# Changing a nanobody one residue at a time against an HTH-like domain

The target is an HTH-like domain-containing protein from Bacillota.

Target sequence: MTEYQLAMILKDMYQKGEVCREQTTMIHLFGIKYSSSIRDYGLSIKKILEYAQLPESYKTEINKGMKLSKYVVAK

Starting nanobody: QVQLQESGGGLVQAGGSLRLSCAASGSSRVILLMGWYRQAPGKQRELVAHSASDGTTNYADSVKGRFTISRDNAKNTVYLQMNSLKPEDTAVYYCNALEYDDYTPAVNYWGQGTQVTVSS

Backbone model:
């Protein structure tokens, strides 16, 4: 997995979340679902957000989702 | 399983053009991204271009203005028009497809690669 590929997944999840006002929830879910890909490949969250055309400030929300991945899995 | 069939590679003089094609078959989910990566000997595989299912495109800086990606969603086929080719473009070009939906993990599929050789 590359930063650009993860960025396109994030962009799609975020846009779907906008429809139902769950944008931040979808960012957290992204962090849960893709935490291993980000860590294991040493990927930059900053670059992921840049490619997704999302604010760098969402780095905190991705990190929250990645921390949750130790305790939860996505359905 | 998604299968990718590449075509269009070959040997070309510098300044010339080639058109790559990649057709995907066997998909049961949305193919979110289709595009090409390339790998020259002794180098890491790098992105060349992607086309998303919504028509969004992205290019490596080294190919902007020279390469054009297009996608036919009805045929699940992506094309790369390569103009003004340089010896530095010599590489194996790999088709890539990212299959994704809300309910299943994303899956990357890769073609076997097609050689592009640009002679000076």
């Amino acid at each position: 997995m590359t930063e650009y590929q993860l960025a396109m997944i994030l962009k799609d999840m975020y846009q779907k979340g906008e429809v139902c006002r769950e944008q931040t929830t979808m960012i957290h879910l992204f962090g849960i679902k893709y935490s291993s890909s980000i860590r294991d490949y040493g990927l930059s969250i900053k670059k992921i957000l840049e490619y997704a055309q999302l604010p760098e400030s969402y780095k905190t929300e991705i990190n929250k989702g990645m921390k949750l991945s130790k305790y939860v899995v996505a359905k | 399983q998604v299968q990718l069939q590449e075509s269009g590679g070959g040997l070309v003089q510098a300044g010339g053009s080639l058109r790559l094609s990649c057709a995907a078959s066997g998909s049961s989910r949305v193919i979110l991204l289709m595009g090409w990566y390339r790998q020259a000997p002794g180098k890491q595989r790098e992105l060349v271009a992607h086309s998303a299912s919504d028509g969004t495109t992205n290019y490596a800086d080294s190919v902007k203005g020279r390469f054009t990606i297009s996608r036919d969603n009805a045929k699940n086929t992506v094309y790369l028009q390569m103009n003004s080719l340089k010896p530095e473009d010599t590489a194996v070009y790999y088709c890539n497809a990212l299959e994704y939906d809300d309910y299943t993990p994303a899956v990357n599929y890769w073609g076997q690669g097609t050689q592009v050789t640009v002679s000076s």

Whether a mutation strengthened, weakened or preserved binding was judged by computation, and the structures were modelled too; nothing here was measured.

## N58H

Let's begin in CDR2, counting residues straight along each chain. In the starting nanobody, our first template, N58 rested against the target's Y4. The mutation replaced this small polar side chain with histidine, which is larger and carries an aromatic ring.

The variant was predicted to be harmless, with affinity about the same, so the template stayed as it was. In the model, H58 kept the contact with the target's Y4 and also reached Y51. The likely reading is that both side chains suit this polar, aromatic spot, and that the extra contact added little.

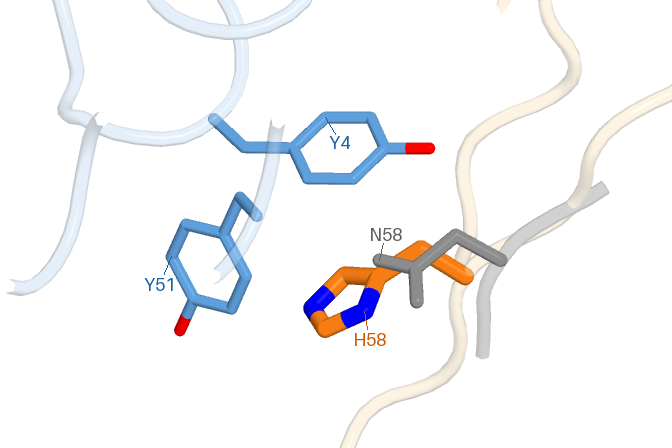
Close-up of N58H, with the old side chain in gray, the new one in orange and the target's Y4 and Y51 in blue. In every panel, a dashed line is a polar contact in that particular model; the text goes by what most predictions agree on, which may be fewer bonds.

## Y100D

Next came CDR3. The template's Y100 lay against the target's I9 and D12, and it also hydrogen-bonded to D12. The mutation swapped a large aromatic residue for a short, negatively charged one.

Perhaps surprisingly, this too was expected to leave affinity about where it was, and the template did not change. D100 sat near the target's D12, where two negative charges should repel. The binder's D102 also lost its backbone hydrogen bond to the target's K33, while P105 gained a contact with Y34. That gain may have offset some of the loss, but the contacts don't really explain so even a result.

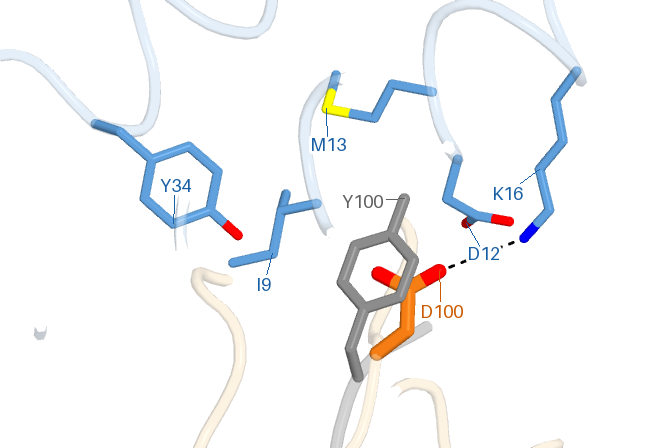
Close-up of Y100D, with the target's I9, D12, M13, K16 and Y34.

## L33I

In CDR1, the template's L33 packed against the target's Y4, Q5 and M8. Isoleucine has the same number of carbon atoms and is just as greasy, but it is branched differently.

The variant was predicted to be neutral, and the template was kept. I33 touched the same three target residues. Nearby in the binder, A52 picked up a contact with the target's M8, and T56 a hydrogen bond to Y4. The simplest inference is that a hydrophobic side chain of equal size could do the same job here.

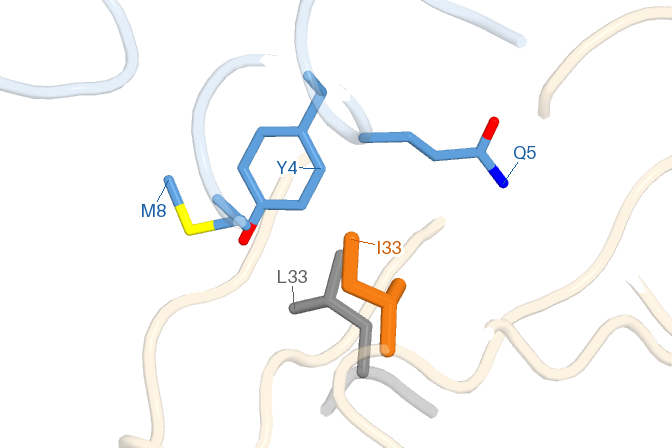
Close-up of L33I, with the target's Y4, Q5 and M8.

## D102S

Back in CDR3, the template's D102 formed a salt bridge with the target's K16, and its backbone hydrogen-bonded to K33. Serine is still polar but has no charge, so this mutation removed the salt bridge.

Affinity was expected to hold steady, and the template carried on unchanged. S102 was left with only a glancing contact with the target's K33. A salt bridge looks valuable on paper, yet losing this one carried no clear predicted cost. It probably contributed little to this interface.

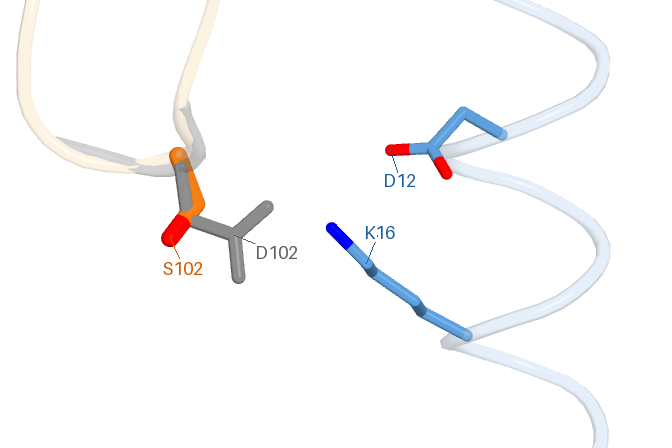
Close-up of D102S, with the target's D12 and K16.

## L98F

Also in CDR3, the template's L98 packed against the target's M1, Q5 and I9. The mutation to phenylalanine kept the position hydrophobic but made the side chain larger and aromatic.

This one was predicted to be helpful, with a plain gain in affinity, so L98F was carried forward into a new template. F98 touched the same three target residues, while the binder's L33 lost its contact with M8. The number of partners did not grow, so the likely benefit is a broader greasy surface against the target's M1 and I9.

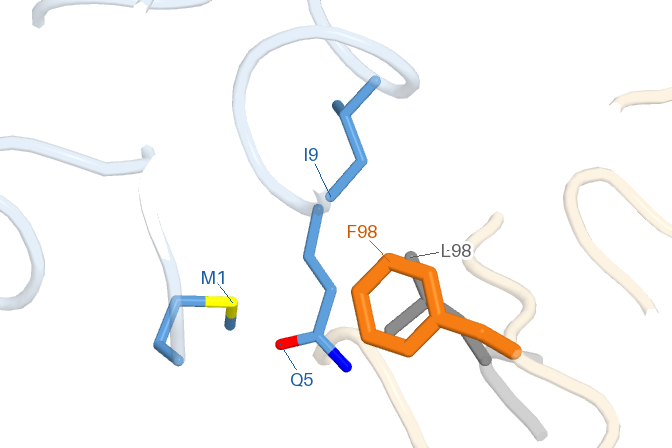
Close-up of L98F, with the target's M1, Q5 and I9.

## L32F

With F98 in place, attention turned to L32 in CDR1, which packed against the target's M8, I9 and D12. Could phenylalanine help here as well?

The prediction showed no real change, and the L98F template remained. F32 kept all three contacts, and the binder's L33 regained M8. Elsewhere, though, D54 lost a salt bridge with the target's K11, Y100 lost its contact with M13, and the backbone of D101 lost a hydrogen bond to K33. The larger side chain evidently fit, and its gains and losses may roughly have cancelled.

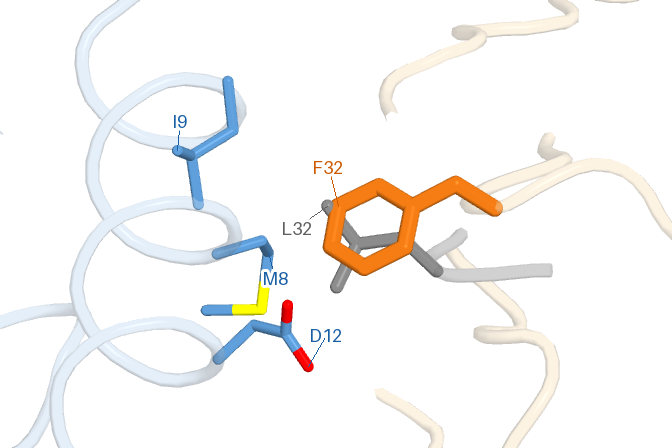
Close-up of L32F, with the target's M8, I9 and D12.

## F98N

Now back to position 98, where the template's F98 covered the target's M1, Q5 and I9. Asparagine is smaller and polar.

The mutation was predicted to be strongly harmful, and it was dropped. The model could not place this variant on the target with any certainty, so there are no new contacts to interpret. Still, the chemistry offers a reasonable inference: a polar amide is a poor substitute for a large hydrophobic ring beside methionine and isoleucine.

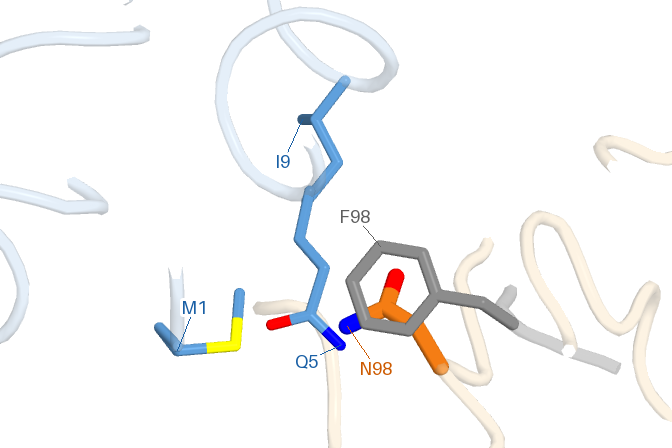
Close-up of F98N, with the target's M1, Q5 and I9.

## H50Y

In CDR2, the template's H50 packed against the target's Y4. Tyrosine would keep an aromatic ring at this position, but a bulkier one.

The variant was expected to reduce affinity, and H50 stayed in the template. The predicted arrangement was too uncertain to show what Y50 touched. The added size may have been hard to accommodate, but that is only a guess, because no reliable contacts are available to test it.

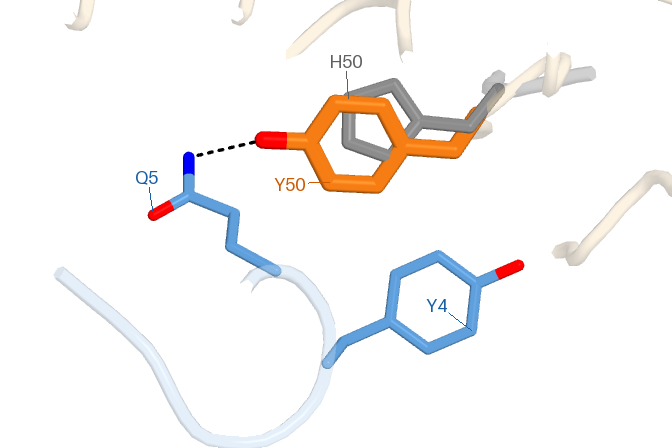
Close-up of H50Y, with the target's Y4 and Q5.

## F98P

Position 98 came up once more, with F98 still set against the target's M1, Q5 and I9. Proline is nonpolar, but it is much smaller than phenylalanine and has a rigid ring.

It was predicted to be harmful, and the template kept its phenylalanine. Once again the binding arrangement was not modelled reliably. Proline does avoid the polarity of asparagine, so polarity can't be the whole story at this position. Loss of size is a likely common factor.

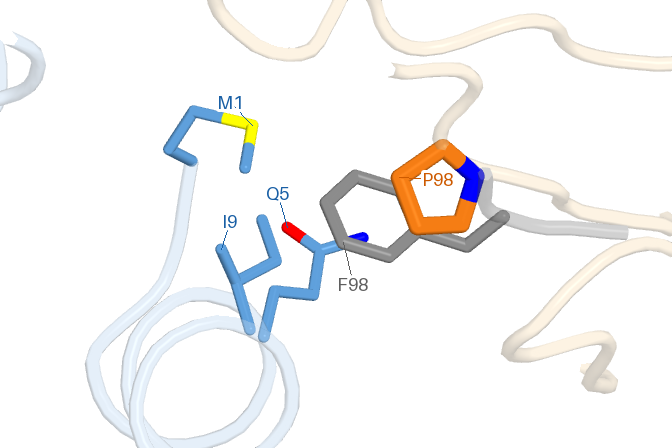
Close-up of F98P, with the target's M1, Q5 and I9.

## L32V

The template's L32 packed against the target's M8, I9 and D12, and phenylalanine had already been tolerated there. Valine went the other way: still hydrophobic, but shorter than leucine.

This variant was expected to bind less well, and it was set aside. Its placement on the target was uncertain, so its contacts can't be compared directly. Taken with the phenylalanine result, the likely lesson is that this position needs enough greasy bulk to fill the space beside the target's M8 and I9.

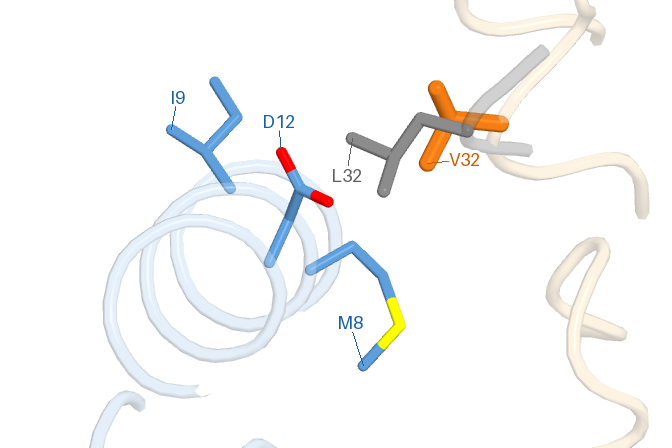
Close-up of L32V, with the target's M8, I9 and D12.

## T56D

In CDR2, the template's T56 hydrogen-bonded to the target's K11. Aspartate is similar in size to threonine but brings a negative charge.

The mutation was predicted to enhance affinity, and it joined L98F in the template. D56 formed its modelled hydrogen bond with the target's Y4 rather than K11. Even so, a negative charge in the neighborhood of a lysine should be favorable, and that may have contributed alongside the new bond.

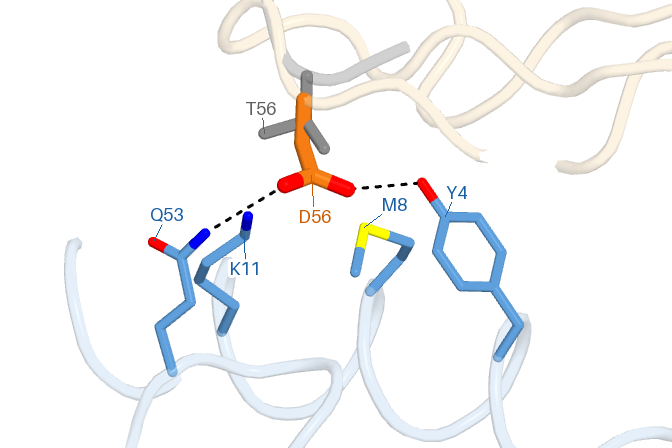
Close-up of T56D, with the target's Y4, M8, K11 and Q53.

## Y100L

Y100 returned for a second test, now in the L98F/T56D template. It packed against the target's I9, D12 and M13, with a hydrogen bond to D12. Leucine could still offer a greasy surface, but not an aromatic ring or a hydroxyl group.

The predicted harm was large, and Y100 was retained. The model gave no dependable placement for L100. Losing the polar contact with the target's D12 is a tempting explanation, yet Y100D had lost it too, without a clear penalty, in the original template. The contacts therefore leave this difference unexplained.

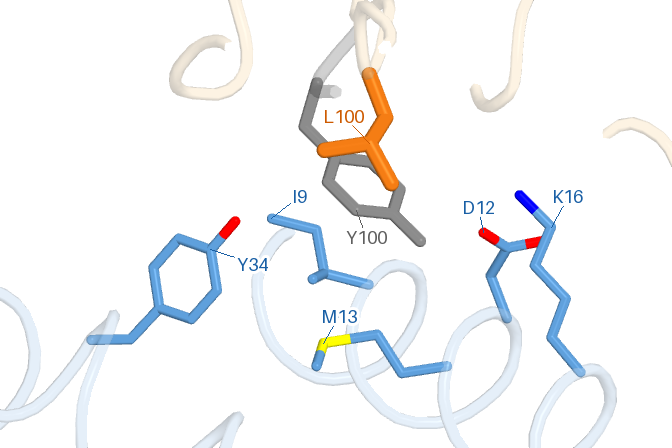
Close-up of Y100L, with the target's I9, D12, M13, K16 and Y34.

## P105L

Further along CDR3, the template's P105 made no consistent contact with the target. Leucine offered a longer, more flexible hydrophobic side chain.

This mutation was expected to improve affinity, and the template became L98F/T56D/P105L. L105 packed against the target's K33 and Y34, and its backbone hydrogen-bonded to Y34. The neighboring A106 also gained a contact with the target's M1. The likely reason is simple: a position that had been idle now placed a greasy side chain against the target.

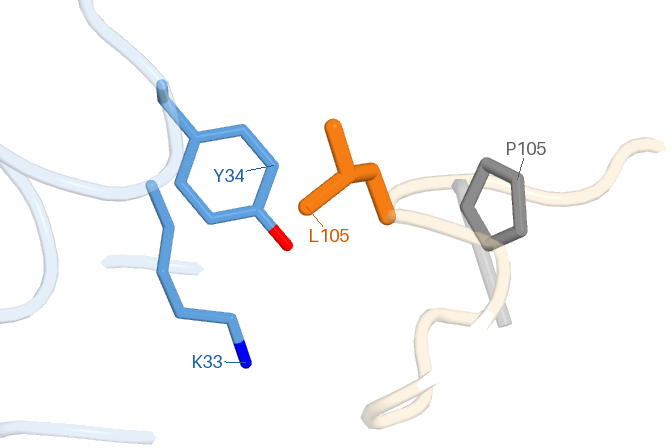
Close-up of P105L, with the target's K33 and Y34.

## N58H, in the current template

The first mutation of the talk was then repeated in this new setting. N58 still packed against the target's Y4, and histidine again offered a larger, aromatic replacement.

The variant was once more predicted to be harmless, neither gaining nor losing noticeably, so N58 stayed. H58 again touched the target's Y4 and Y51. The same result in two templates supports the idea that this position tolerates either side chain, and that reaching Y51 brings little benefit.

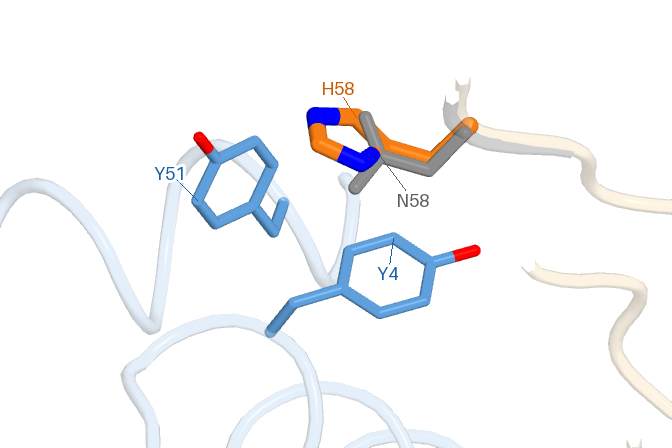
Close-up of N58H in the later template, with the target's Y4 and Y51.

## L33V

In this template, L33 packed against the target's Y4 and M8. Isoleucine had passed at this position earlier; valine is one carbon shorter.

The variant was predicted to be severely harmful, and L33 was kept. V33 still touched both target residues, but losses appeared around it. The binder's L32 no longer packed against the target's D12, and L105 lost both its contact with K33 and its backbone hydrogen bond to Y34. Reduced hydrophobic bulk is a plausible cause, although the isoleucine test was made in a different template.

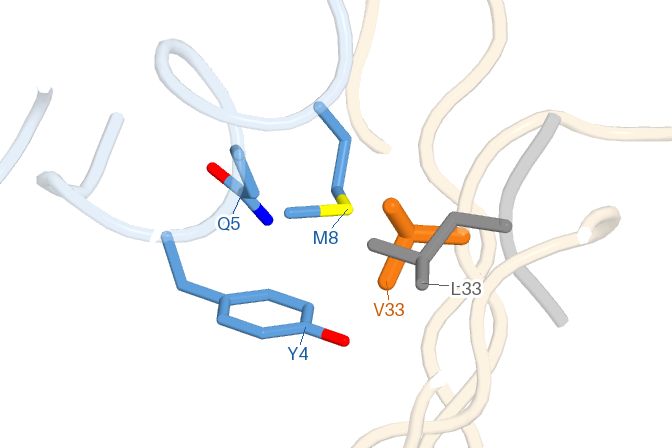
Close-up of L33V, with the target's Y4, Q5 and M8.

## A106I

The template's A106, in CDR3, made a small contact with the target's M1. Isoleucine would add considerable hydrophobic bulk.

It was expected to reduce affinity, and alanine remained. I106 still packed against the target's M1 but gained no other partner. The larger side chain may have been crowded here, though the listed contacts don't show a clash.

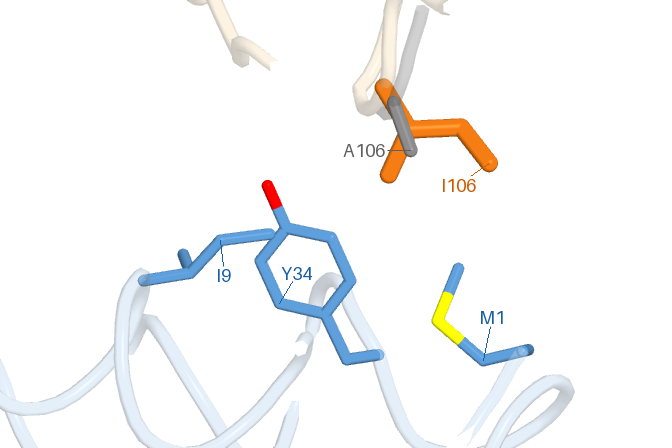
Close-up of A106I, with the target's M1, I9 and Y34.

## F98P, in the current template

Proline was also tried again at position 98. As before, F98 packed against the target's M1, Q5 and I9.

This time the predicted harm was large, and F98 held its place. No trustworthy arrangement emerged for P98. The repeat fits the earlier inference that a small residue can't replace the broad phenylalanine ring here.

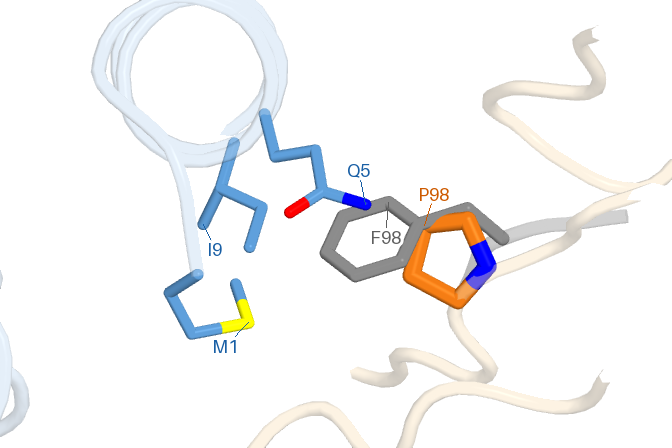
Close-up of F98P in the later template, with the target's M1, Q5 and I9.

## T57E

Last came T57 in CDR2, which only grazed the target's Y4. Glutamate is longer and negatively charged.

The mutation was predicted to be harmless, with no meaningful change, so the template stood. E57 made the same marginal contact with Y4. A residue at the edge of the interface probably has little influence either way.

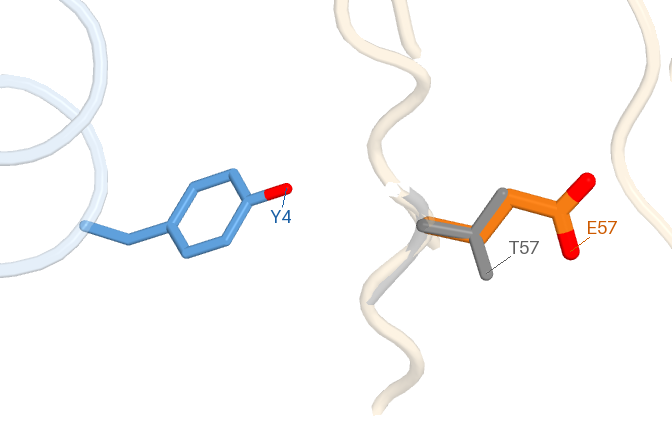
Close-up of T57E, with the target's Y4.

## The final design

The best design was therefore L98F/T56D/P105L, with a large predicted improvement over the starting nanobody.

Final nanobody: QVQLQESGGGLVQAGGSLRLSCAASGSSRVILLMGWYRQAPGKQRELVAHSASDGDTNYADSVKGRFTISRDNAKNTVYLQMNSLKPEDTAVYYCNAFEYDDYTLAVNYWGQGTQVTVSS

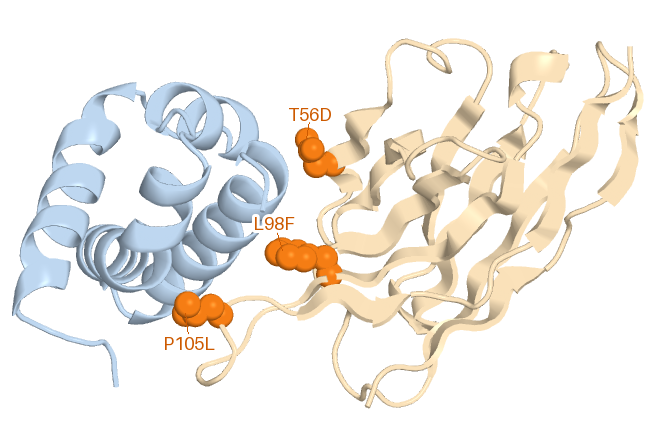
The whole final complex, with the target in pale blue, the binder in pale orange and the side chains that differ from the start as orange spheres.

## What this target wants from a binder

The predictions favor a hydrophobic core facing the target's M1, Y4, M8 and I9. At position 98, they favor a large aromatic side chain: phenylalanine surpassed leucine, while asparagine and proline did poorly. Positions 32 and 33 favor hydrophobic residues at least as large as leucine or isoleucine. Valine was harmful at both, though the tests at 33 came from different templates.

Around that core, position 105 favors leucine, which can cover the target's K33 and Y34. Position 56 favors aspartate, close to Y4 and K11. Position 106 seems better small, and histidine was preferred to tyrosine at position 50. Keeping Y100 is the cautious choice: leucine was very harmful there, while aspartate was neutral in the original template, for reasons that remain unclear.

Other positions look more forgiving. Asparagine and histidine performed alike at 58, and T57 accepted a charge. The salt bridge from D102 to the target's K16 appeared dispensable, at least in the starting design.

For the next binder, then, the predictions favor filling the greasy surface first and adding charge near the target's lysines second. They advise against shrinking the core side chains, placing a polar residue at 98, or assuming that every extra contact or salt bridge will improve affinity.